# Mutations in an antibody Fv modelled against a Nocardiaceae ankyrin repeat protein

The site on this ankyrin repeat domain-containing protein from Nocardiaceae is mostly helical and crowded with glutamates and aspartates, with some arginines and hydrophobic residues among them. A binder has to accommodate these carboxylates, which are costly to take out of water without a partner. All structures and effects described here are computed predictions, and none has been confirmed by experiment.

Target sequence: MTEPTPSDLTALRARAAGGDQDAIDELVEQGTVDDLRSLAAAGNSDAVDMLVERAGEREDRDELQRLAAGGSQDAADILEELDG

Starting Fv: VH: QVQLQQSDAELVKPGASVKISCKASGYTFTKHWMHWAKQKPEQGLEWIGYIAIKNGATKYNEKFKGKATLTADKSSSTAYMQLNSLTSEDSAVYFCKRAYLKHWGQGTTLTVSS VL: DIQMTQSPASLSVSVGETVTITCRASENIRYRLAWYQQKQGKSPQLLVYAARILKDGVPSRFSGSGSGTQYSLKINSLQSEDFGSYYCQHRKGSQLTFGGGTRLEIK

Computed backbone of the complex, before any changes:
């Protein structure tokens, strides 16, 4: 898989907005943090999982708290490890 | 800036016990769990367990229950792993690893030899 | 418990070749997979997390891929500094599971 160009992401976003599940899956893998947040808000659990891992790597406790409050057990587990 | 400085290599006899230390600096020691792992030469990494520094709670890989005991001293920002009843199978490099993902100690080589 | 099967166990390759290392999980692990590089005598260093995301500062010749139970680390145009051991790691709750490792030797 090559890294997407800006026009590639634009095309993926358009297809994902139309409900194309392959485009949604690709956007989870290749999209920006903003793309992931939009998908998570729409109920995409893979996008939530990706946001959790990014937040964990950054040790972003505020983001982990928000993701845990939204129902992510994985975010809660990571947050506990970062809370001692 | 984060550092995990482990104690020096140990050469010990079978049946002995050893206590390996992992001194933390560059962060708030009580705000991260500490994991431990074993690596034998030409073998992979094995997870031993963790300690939640704030309250001392531990969890062990079943393989290491009774072998390893994890403790921490908050006042010195140091985590410890004690290994008991040593055999040649315990000869390995042991790492401490801070939660989450990135930070490892430099490793402590343990050699159990008669 | 989740088992992580990593292959190959070792590989001899030349500078400039492309290498693929695989890690198979005994159940769906939903991107909760990291790749570590370990140079001889050193501690493991994070390369990839969330199956696909390169840690900052890792050369772009490294890439992670996969989903479900099958994951890969690919090294394009291998450099002499890439030799060493590679490990996948899965996290379930706070328990860690490592793959058996791949020793990458420069031919």
């Amino acid at each position: 898989m090559t890294e997407p160009t800006p026009s590639d992401l634009t095309a993926l976003r358009a297809r994902a907005a139309g409900g194309d599940q392959d485009a949604i899956d690709e956007l989870v893998e290749q999209g920006t943090v903003d793309d992931l947040r939009s998908l998570a808000a729409a109920g995409n659990s893979d996008a939530v999982d990706m946001l959790v891992e990014r937040a964990g790597e950054r040790e972003d406790r505020d983001e982990l708290q928000r993701l845990a409050a939204g129902g992510s057990q994985d975010a809660a587990d990571i947050l506990e490890e970062l809370d001692g | 800036q984060v550092q995990l400085q482990q104690s020096d290599a140990e050469l010990v006899k079978p049946g002995a016990s050893v206590k390996i230390s992992c001194k933390a600096s560059g962060y708030t020691f009580t705000k991260h769990w500490m994991h431990w792992a074993k690596q034998k030469p030409e073998q992979g990494l094995e997870w031993i367990g963790y300690i939640a520094i704030k309250n001392g709670a531990t969890k062990y890989n079943e393989k290491f229950k009774g072998k390893a005991t994890l403790t921490a001293d908050k006042s010195s920002s140091t985590a410890y792993m004690q290994l008991n009843s040593l055999t040649s199978e315990d000869s390995a490099v042991y790492f401490c690893k801070r939660a989450y993902l990135k930070h490892w100690g430099q490793g402590t080589t343990l050699t159990v030899s008669s | 418990d989740i088992q992580m099967t990593q292959s190959p166990a070792s590989l001899s390759v030349s500078v400039g070749e492309t290498v693929t290392i695989t890690c198979r999980a005994s159940e769906n692990i939903r991107y909760r997979l990291a790749w570590y590089q370990q140079k001889q005598g050193k501690s493991p260093q994070l390369l990839v997390y969330a199956a696909r995301i390169l840690k900052d500062g890792v050369p772009s010749r490294f890439s992670g891929s996969g989903s479900g139970t099958q994951y890969s680390l690919k090294i394009n145009s291998l450099q002499s500094e890439d030799f060493g051991s590679y490990y996948c790691q899965h996290r379930k709750g706070s328990q860690l599971t490592f793959g058996g490792g791949t020793r990458l030797e420069i031919k």

Numbering is sequential along each chain. Binder residues are labelled heavy or light, and all others belong to the target. Each variant is made from the incumbent, the best design so far, and compared with it.

1. Heavy R98G/Y100R scores below the starting design. In CDR-H3, heavy Arg98 forms a salt bridge with Glu59 that glycine cannot replace. Heavy Tyr100 hydrogen-bonds to Glu53 and lies against Gly56 and Ile78, whereas arginine lies along Ile78 and Leu82 without finding an acidic partner. Heavy His32 also loses Glu59 and Leu82. Either mutation could be responsible.

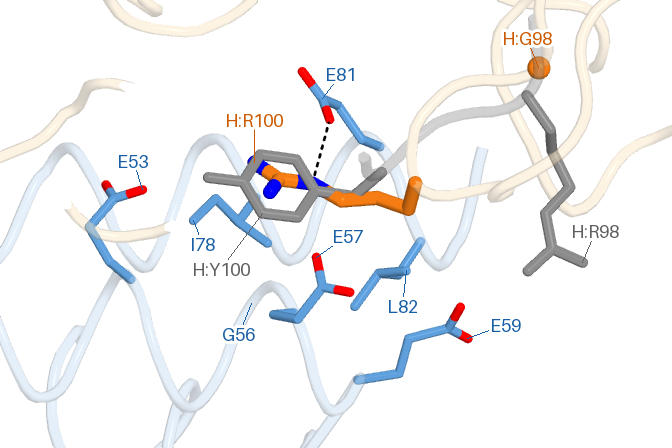
Heavy R98G/Y100R near target Glu53, Gly56, Glu59, Ile78 and Leu82, with old side chains gray, new ones orange and target residues blue. Each close-up shows one of several predicted models, with close polar atoms joined by dashes; the text counts only contacts that most of the models share.

2. With light R30T/S94E, the modelled interface deteriorates sharply. Threonine is too short and lacks the charge to keep the salt bridge from light Arg30, in CDR-L1, to Asp49. In CDR-L3, light Ser94 hydrogen-bonds to Glu81, which the new glutamate only grazes. Removing a positive charge while adding a negative one probably suits this acidic surface poorly.

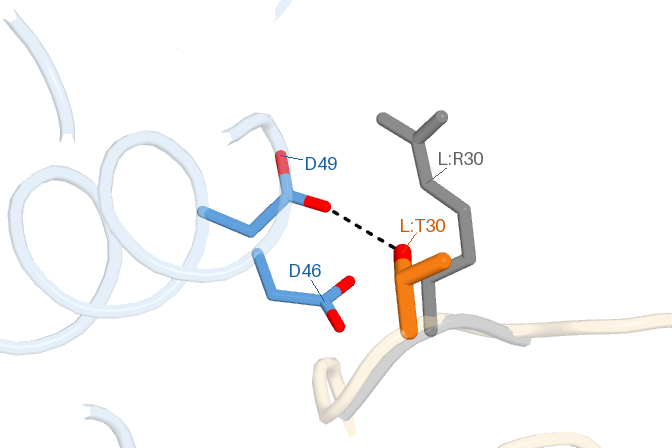
Light R30T with target Asp46 and Asp49.

3. Light R30Y/R32L ranks far lower. The incumbent pairs light Arg30 with Asp49 and light Arg32 with Asp74, and neither replacement can form a salt bridge. The variant has no reliable placement on the target, so its contacts cannot be read.

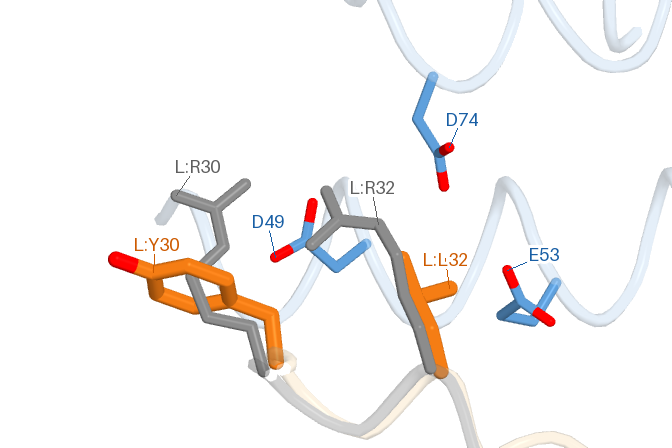
Light R30Y/R32L laid onto the incumbent's pose, with target Asp49, Glu53 and Asp74.

4. Heavy R98L with light R91Y is less likely to bind, by the model. Heavy Leu98 gives up the salt bridge to Glu59. Light Arg91, in CDR-L3, bridges Glu53 and Asp74, while tyrosine keeps only Glu53, through packing and a hydrogen bond. Light Arg30 and Arg32 form new salt bridges to these acids, apparently without making up the loss.

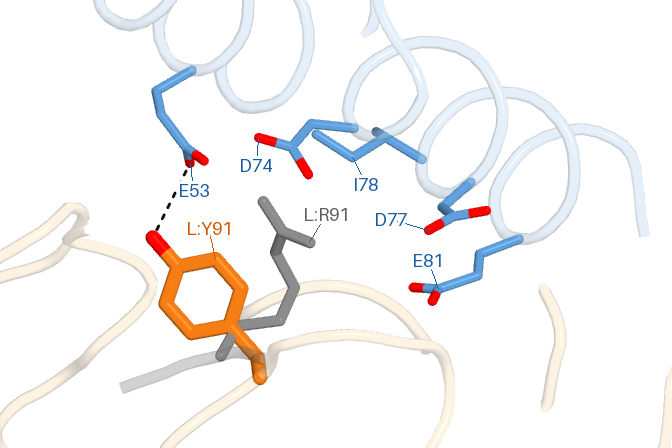
Light R91Y with target Glu53, Asp74 and Ile78.

5. Light K92H/S94K ranks level with the incumbent, which stays. Light position 92 makes no steady contact with either side chain. Light Lys94 exchanges the serine's hydrogen bond to Glu81 for salt bridges with Asp77 and Glu80. New ion pairs thus need not bring a gain, perhaps because water competes for them.

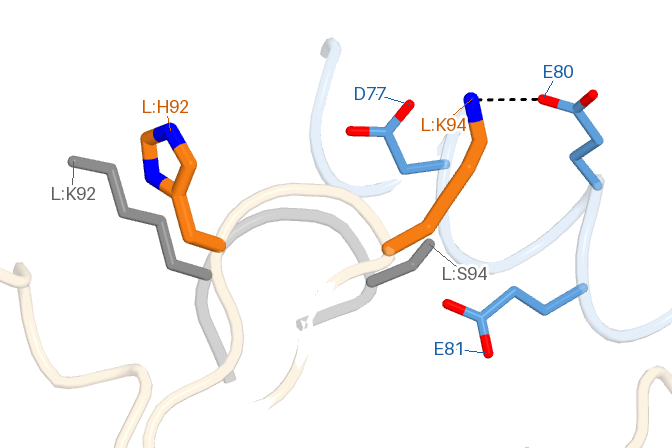
Light K92H/S94K with target Asp77, Glu80 and Glu81.

6. Heavy K31F with light Y49H scores far below the incumbent. Before mutation, heavy Lys31 in CDR-H1 hydrogen-bonds to Arg61 through its backbone, and the framework residue light Tyr49 rests against Glu53 and Glu57. The model cannot dock the variant with confidence, which leaves the cause unresolved.

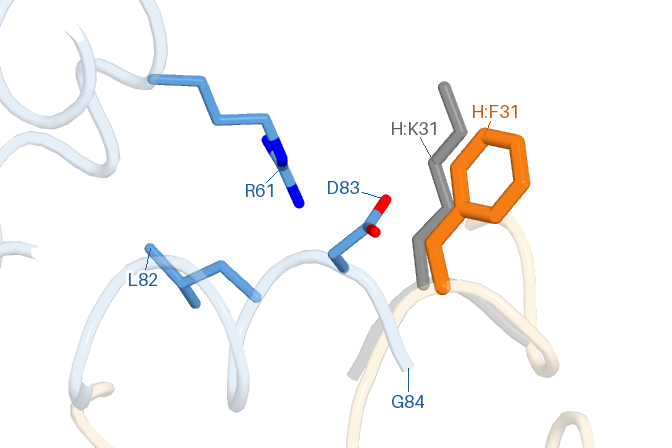
Heavy K31F laid onto the incumbent's pose, with target Arg61, Leu82, Asp83 and Gly84.

7. With heavy L101G/K102S, the modelled interface improves, and this variant becomes the incumbent. Both original CDR-H3 side chains lie against Glu57, and heavy Lys102 forms a salt bridge with it. Afterwards, heavy Gly101 makes little contact and heavy Ser102 hydrogen-bonds to Glu57 through its backbone. Heavy Tyr100 gains Glu81 and Leu82, although heavy Lys31, Trp33 and Lys54 lose hydrogen bonds. Smaller residues may let the loop settle more favorably, even at the cost of an ion pair.

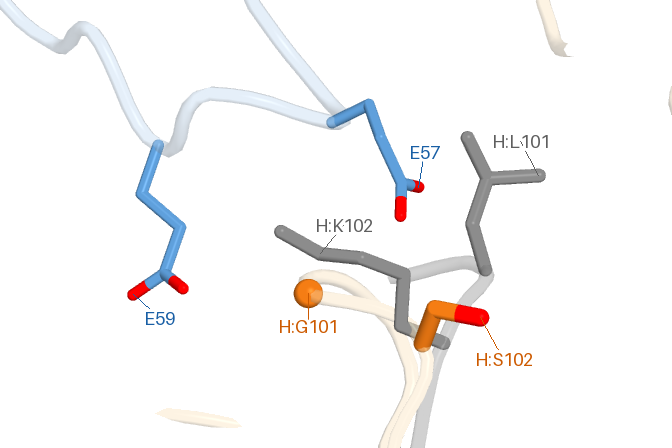
Heavy L101G/K102S with target Glu57 and Glu59.

8. Light R32K/A50I ranks lower. Light Lys32 forms a salt bridge with Asp74, whereas the arginine in this incumbent rests on Glu53. In CDR-L2, light Ile50 presses against Met50 and Glu53, which alanine only brushes. Meanwhile, light Ile53 loses Arg54 and heavy Ser102 loses Glu57, so the bulkier isoleucine may be displacing other contacts.

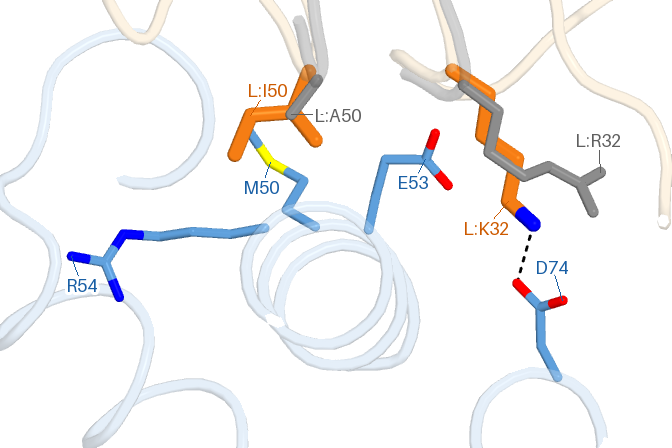
Light R32K/A50I with target Met50, Glu53, Arg54 and Asp74.

9. Light R30L/G93L is much less likely to bind, by the model. Light Leu30 still touches Asp49 but cannot pair with its charge, and light Leu93 in CDR-L3 adds only a faint contact with Asp77. Light Tyr31 and Ser67 both lose Glu29. The result again suggests that the charge of light Arg30 matters, although its effect is not isolated.

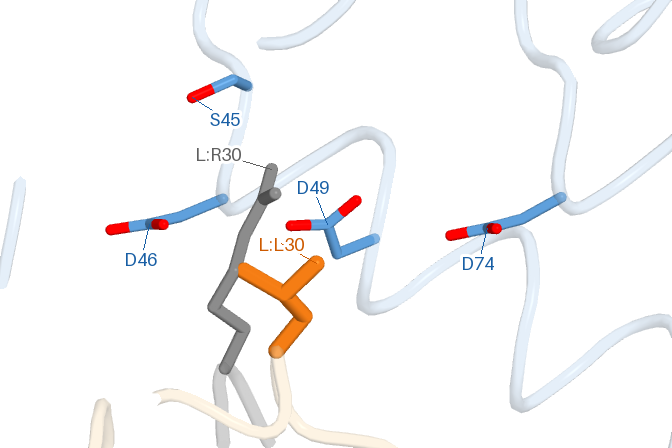
Light R30L with target Asp46, Asp49 and Asp74.

10. Heavy A57D/A99N scores above the incumbent and replaces it. Heavy position 57, in CDR-H2, stays clear of the target, and heavy Asn99 in CDR-H3 makes only marginal contact, much as alanine does. Nearby, the backbone of heavy Gly101 gains a hydrogen bond to Glu57, and light Ala50 settles against Glu53. The mutated residues' own contacts do not explain the gain, which may come from loop conformation.

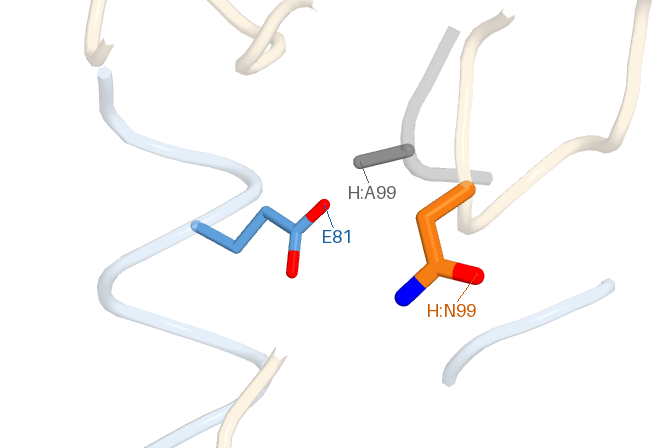
Heavy A99N with target Glu81.

11. Light Y31N/R91E ranks far lower. Light Tyr31, in CDR-L1, covers Val28, Glu29, Asp46 and Met50 and hydrogen-bonds to Glu29, while light Arg91 pairs with Glu53. The variant yields no dependable binding geometry. Asparagine offers much less surface, and glutamate would be expected to repel Glu53.

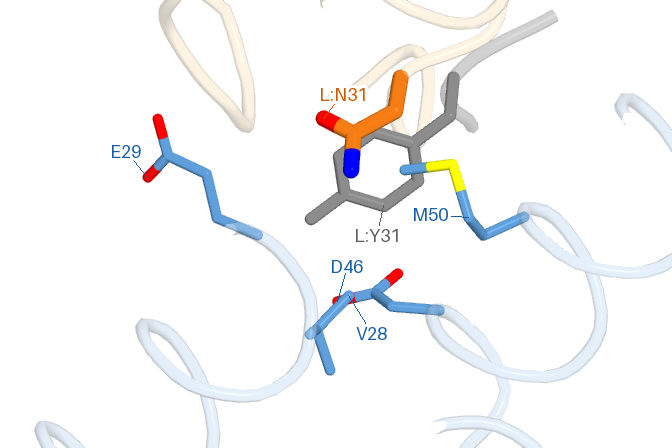
Light Y31N with target Val28, Glu29, Asp46 and Met50.

12. Light R32Q/I53F ranks higher and is carried forward. Light Gln32 keeps the arginine's contact with Glu53 and replaces its salt bridge to Asp74 with a hydrogen bond. In CDR-L2, light Ile53 reaches only Arg54, whereas phenylalanine also covers Val33, Leu36 and Met50. Burial of this hydrophobic patch is a plausible source of the gain, though the mutations are not tested separately.

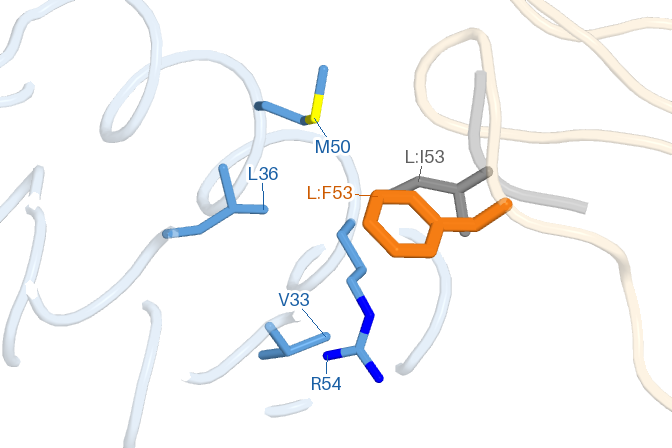
Light I53F with target Val33, Leu36, Met50 and Arg54.

13. With heavy Y100I and light F53Q, the modelled interface deteriorates markedly. Heavy Ile100 only skims Gly56, Ile78 and Glu81, against which the tyrosine sits closely. Light Gln53 hydrogen-bonds to Arg54 but leaves the hydrophobic patch uncovered. Heavy His32, His35 and Gly101 lose hydrogen bonds as well. The loss of either ring, or both, could account for the drop.

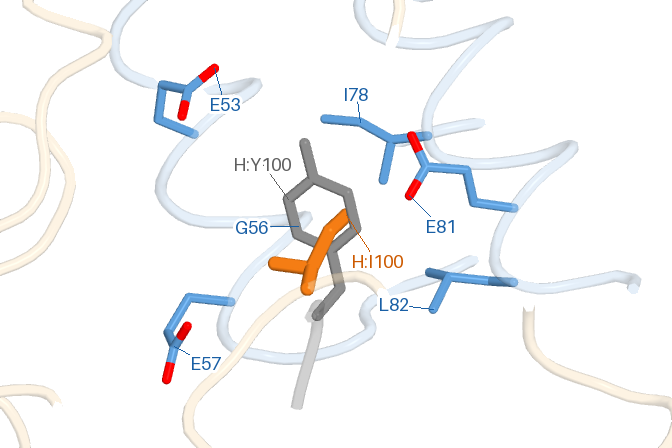
Heavy Y100I with target Gly56, Glu57, Ile78 and Glu81.

14. Heavy N99S/Y100F scores about the same as the incumbent and is not adopted. Heavy Ser99 hydrogen-bonds to Glu81, which asparagine scarcely reaches. Heavy Phe100 retains the tyrosine's contacts and adds Glu57 and Leu82, while light Arg91 loses a salt bridge to Glu57. The ring at heavy position 100 seems to matter more than its hydroxyl.

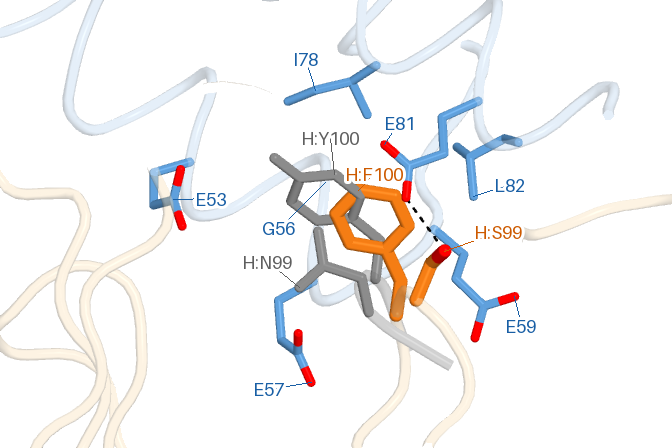
Heavy N99S/Y100F with target Gly56, Glu57, Ile78, Glu81 and Leu82.

15. Light Y49R/R91Y is far less likely to bind, by the model. In the incumbent, light Tyr49 lies along Arg54, Glu57 and Arg58 and hydrogen-bonds to Arg58, while light Arg91 bridges Glu53 and Glu57. No trustworthy complex is predicted for the variant. It may suffer both from losing those salt bridges and from placing a positive charge beside target arginines.

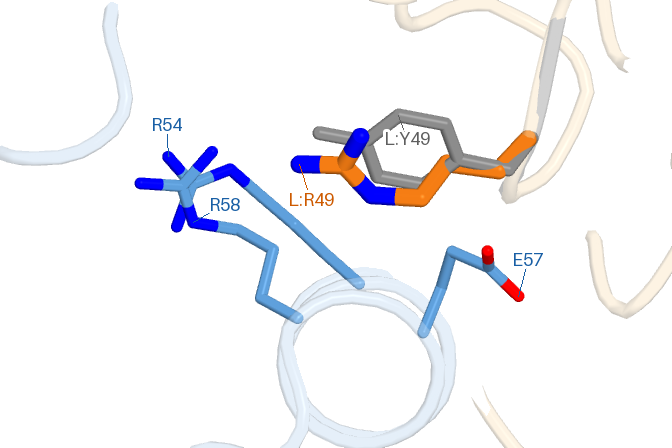
Light Y49R laid onto the incumbent's pose, with target Arg54, Glu57 and Arg58.

16. Heavy S102D with light Y49N leaves the ranking essentially unchanged, and the incumbent stays. Heavy Asp102 keeps the hydrogen bond to Glu57, which uses the binder's backbone rather than its side chain. Light Asn49 gives up Arg54 and Arg58 but touches Glu57 and hydrogen-bonds to the backbone of Glu53. A ring therefore appears dispensable at this position.

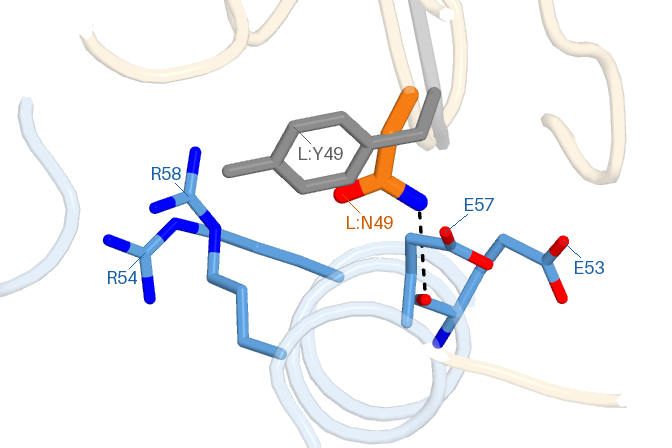
Light Y49N with target Glu53, Arg54, Glu57 and Arg58.

The best design overall is variant 12, which carries heavy A57D/A99N/L101G/K102S and light R32Q/I53F. It ranks far higher than the starting design, and its interface is predicted with confidence.

Final Fv: VH: QVQLQQSDAELVKPGASVKISCKASGYTFTKHWMHWAKQKPEQGLEWIGYIAIKNGDTKYNEKFKGKATLTADKSSSTAYMQLNSLTSEDSAVYFCKRNYGSHWGQGTTLTVSS VL: DIQMTQSPASLSVSVGETVTITCRASENIRYQLAWYQQKQGKSPQLLVYAARFLKDGVPSRFSGSGSGTQYSLKINSLQSEDFGSYYCQHRKGSQLTFGGGTRLEIK

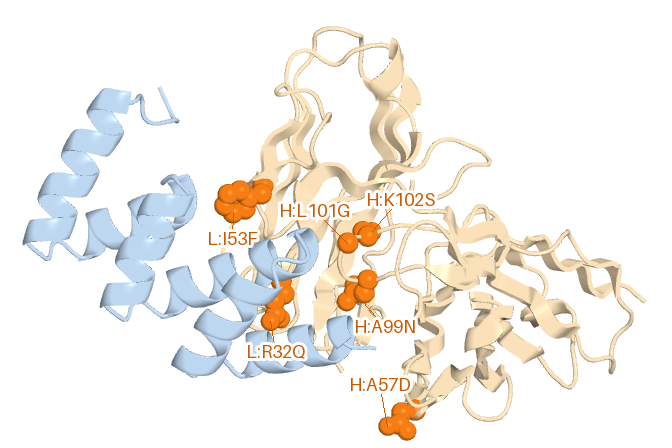
The final complex, with the target pale blue, the binder pale orange and side chains that differ from the start as orange spheres.

Because every variant changes a pair of residues, preferences at single positions remain inferences. The predictions favor arginines that meet particular acids: light Arg30 at Asp49 and Asp74, light Arg91 at Glu53 and Glu57, and heavy Arg98 at Glu59. Every variant that removes one of them ranks lower. Positive charge elsewhere appears optional, since lysine at light 94 brings no gain and improved designs do without it at light 32 and heavy 102.

They also favor aromatic rings on the nonpolar patches: light Phe53 over Val33, Leu36 and Met50, light Tyr31 over Val28 and Met50, and tyrosine or phenylalanine at heavy 100 against Gly56 and Ile78. Small residues suit heavy 101 and 102, where the backbone engages Glu57. Heavy His32, Trp33, His35 and Lys54 contact Glu59 and the target's C-terminal end, and light Arg52 contacts the backbone around Glu29, but none of these is varied.

The changes to avoid, by the model, are uncharged or acidic replacements for the three key arginines and non-aromatic replacements for the three rings. Glutamate at light 94, arginine at light 49 and added bulk at light 50 are also suspect.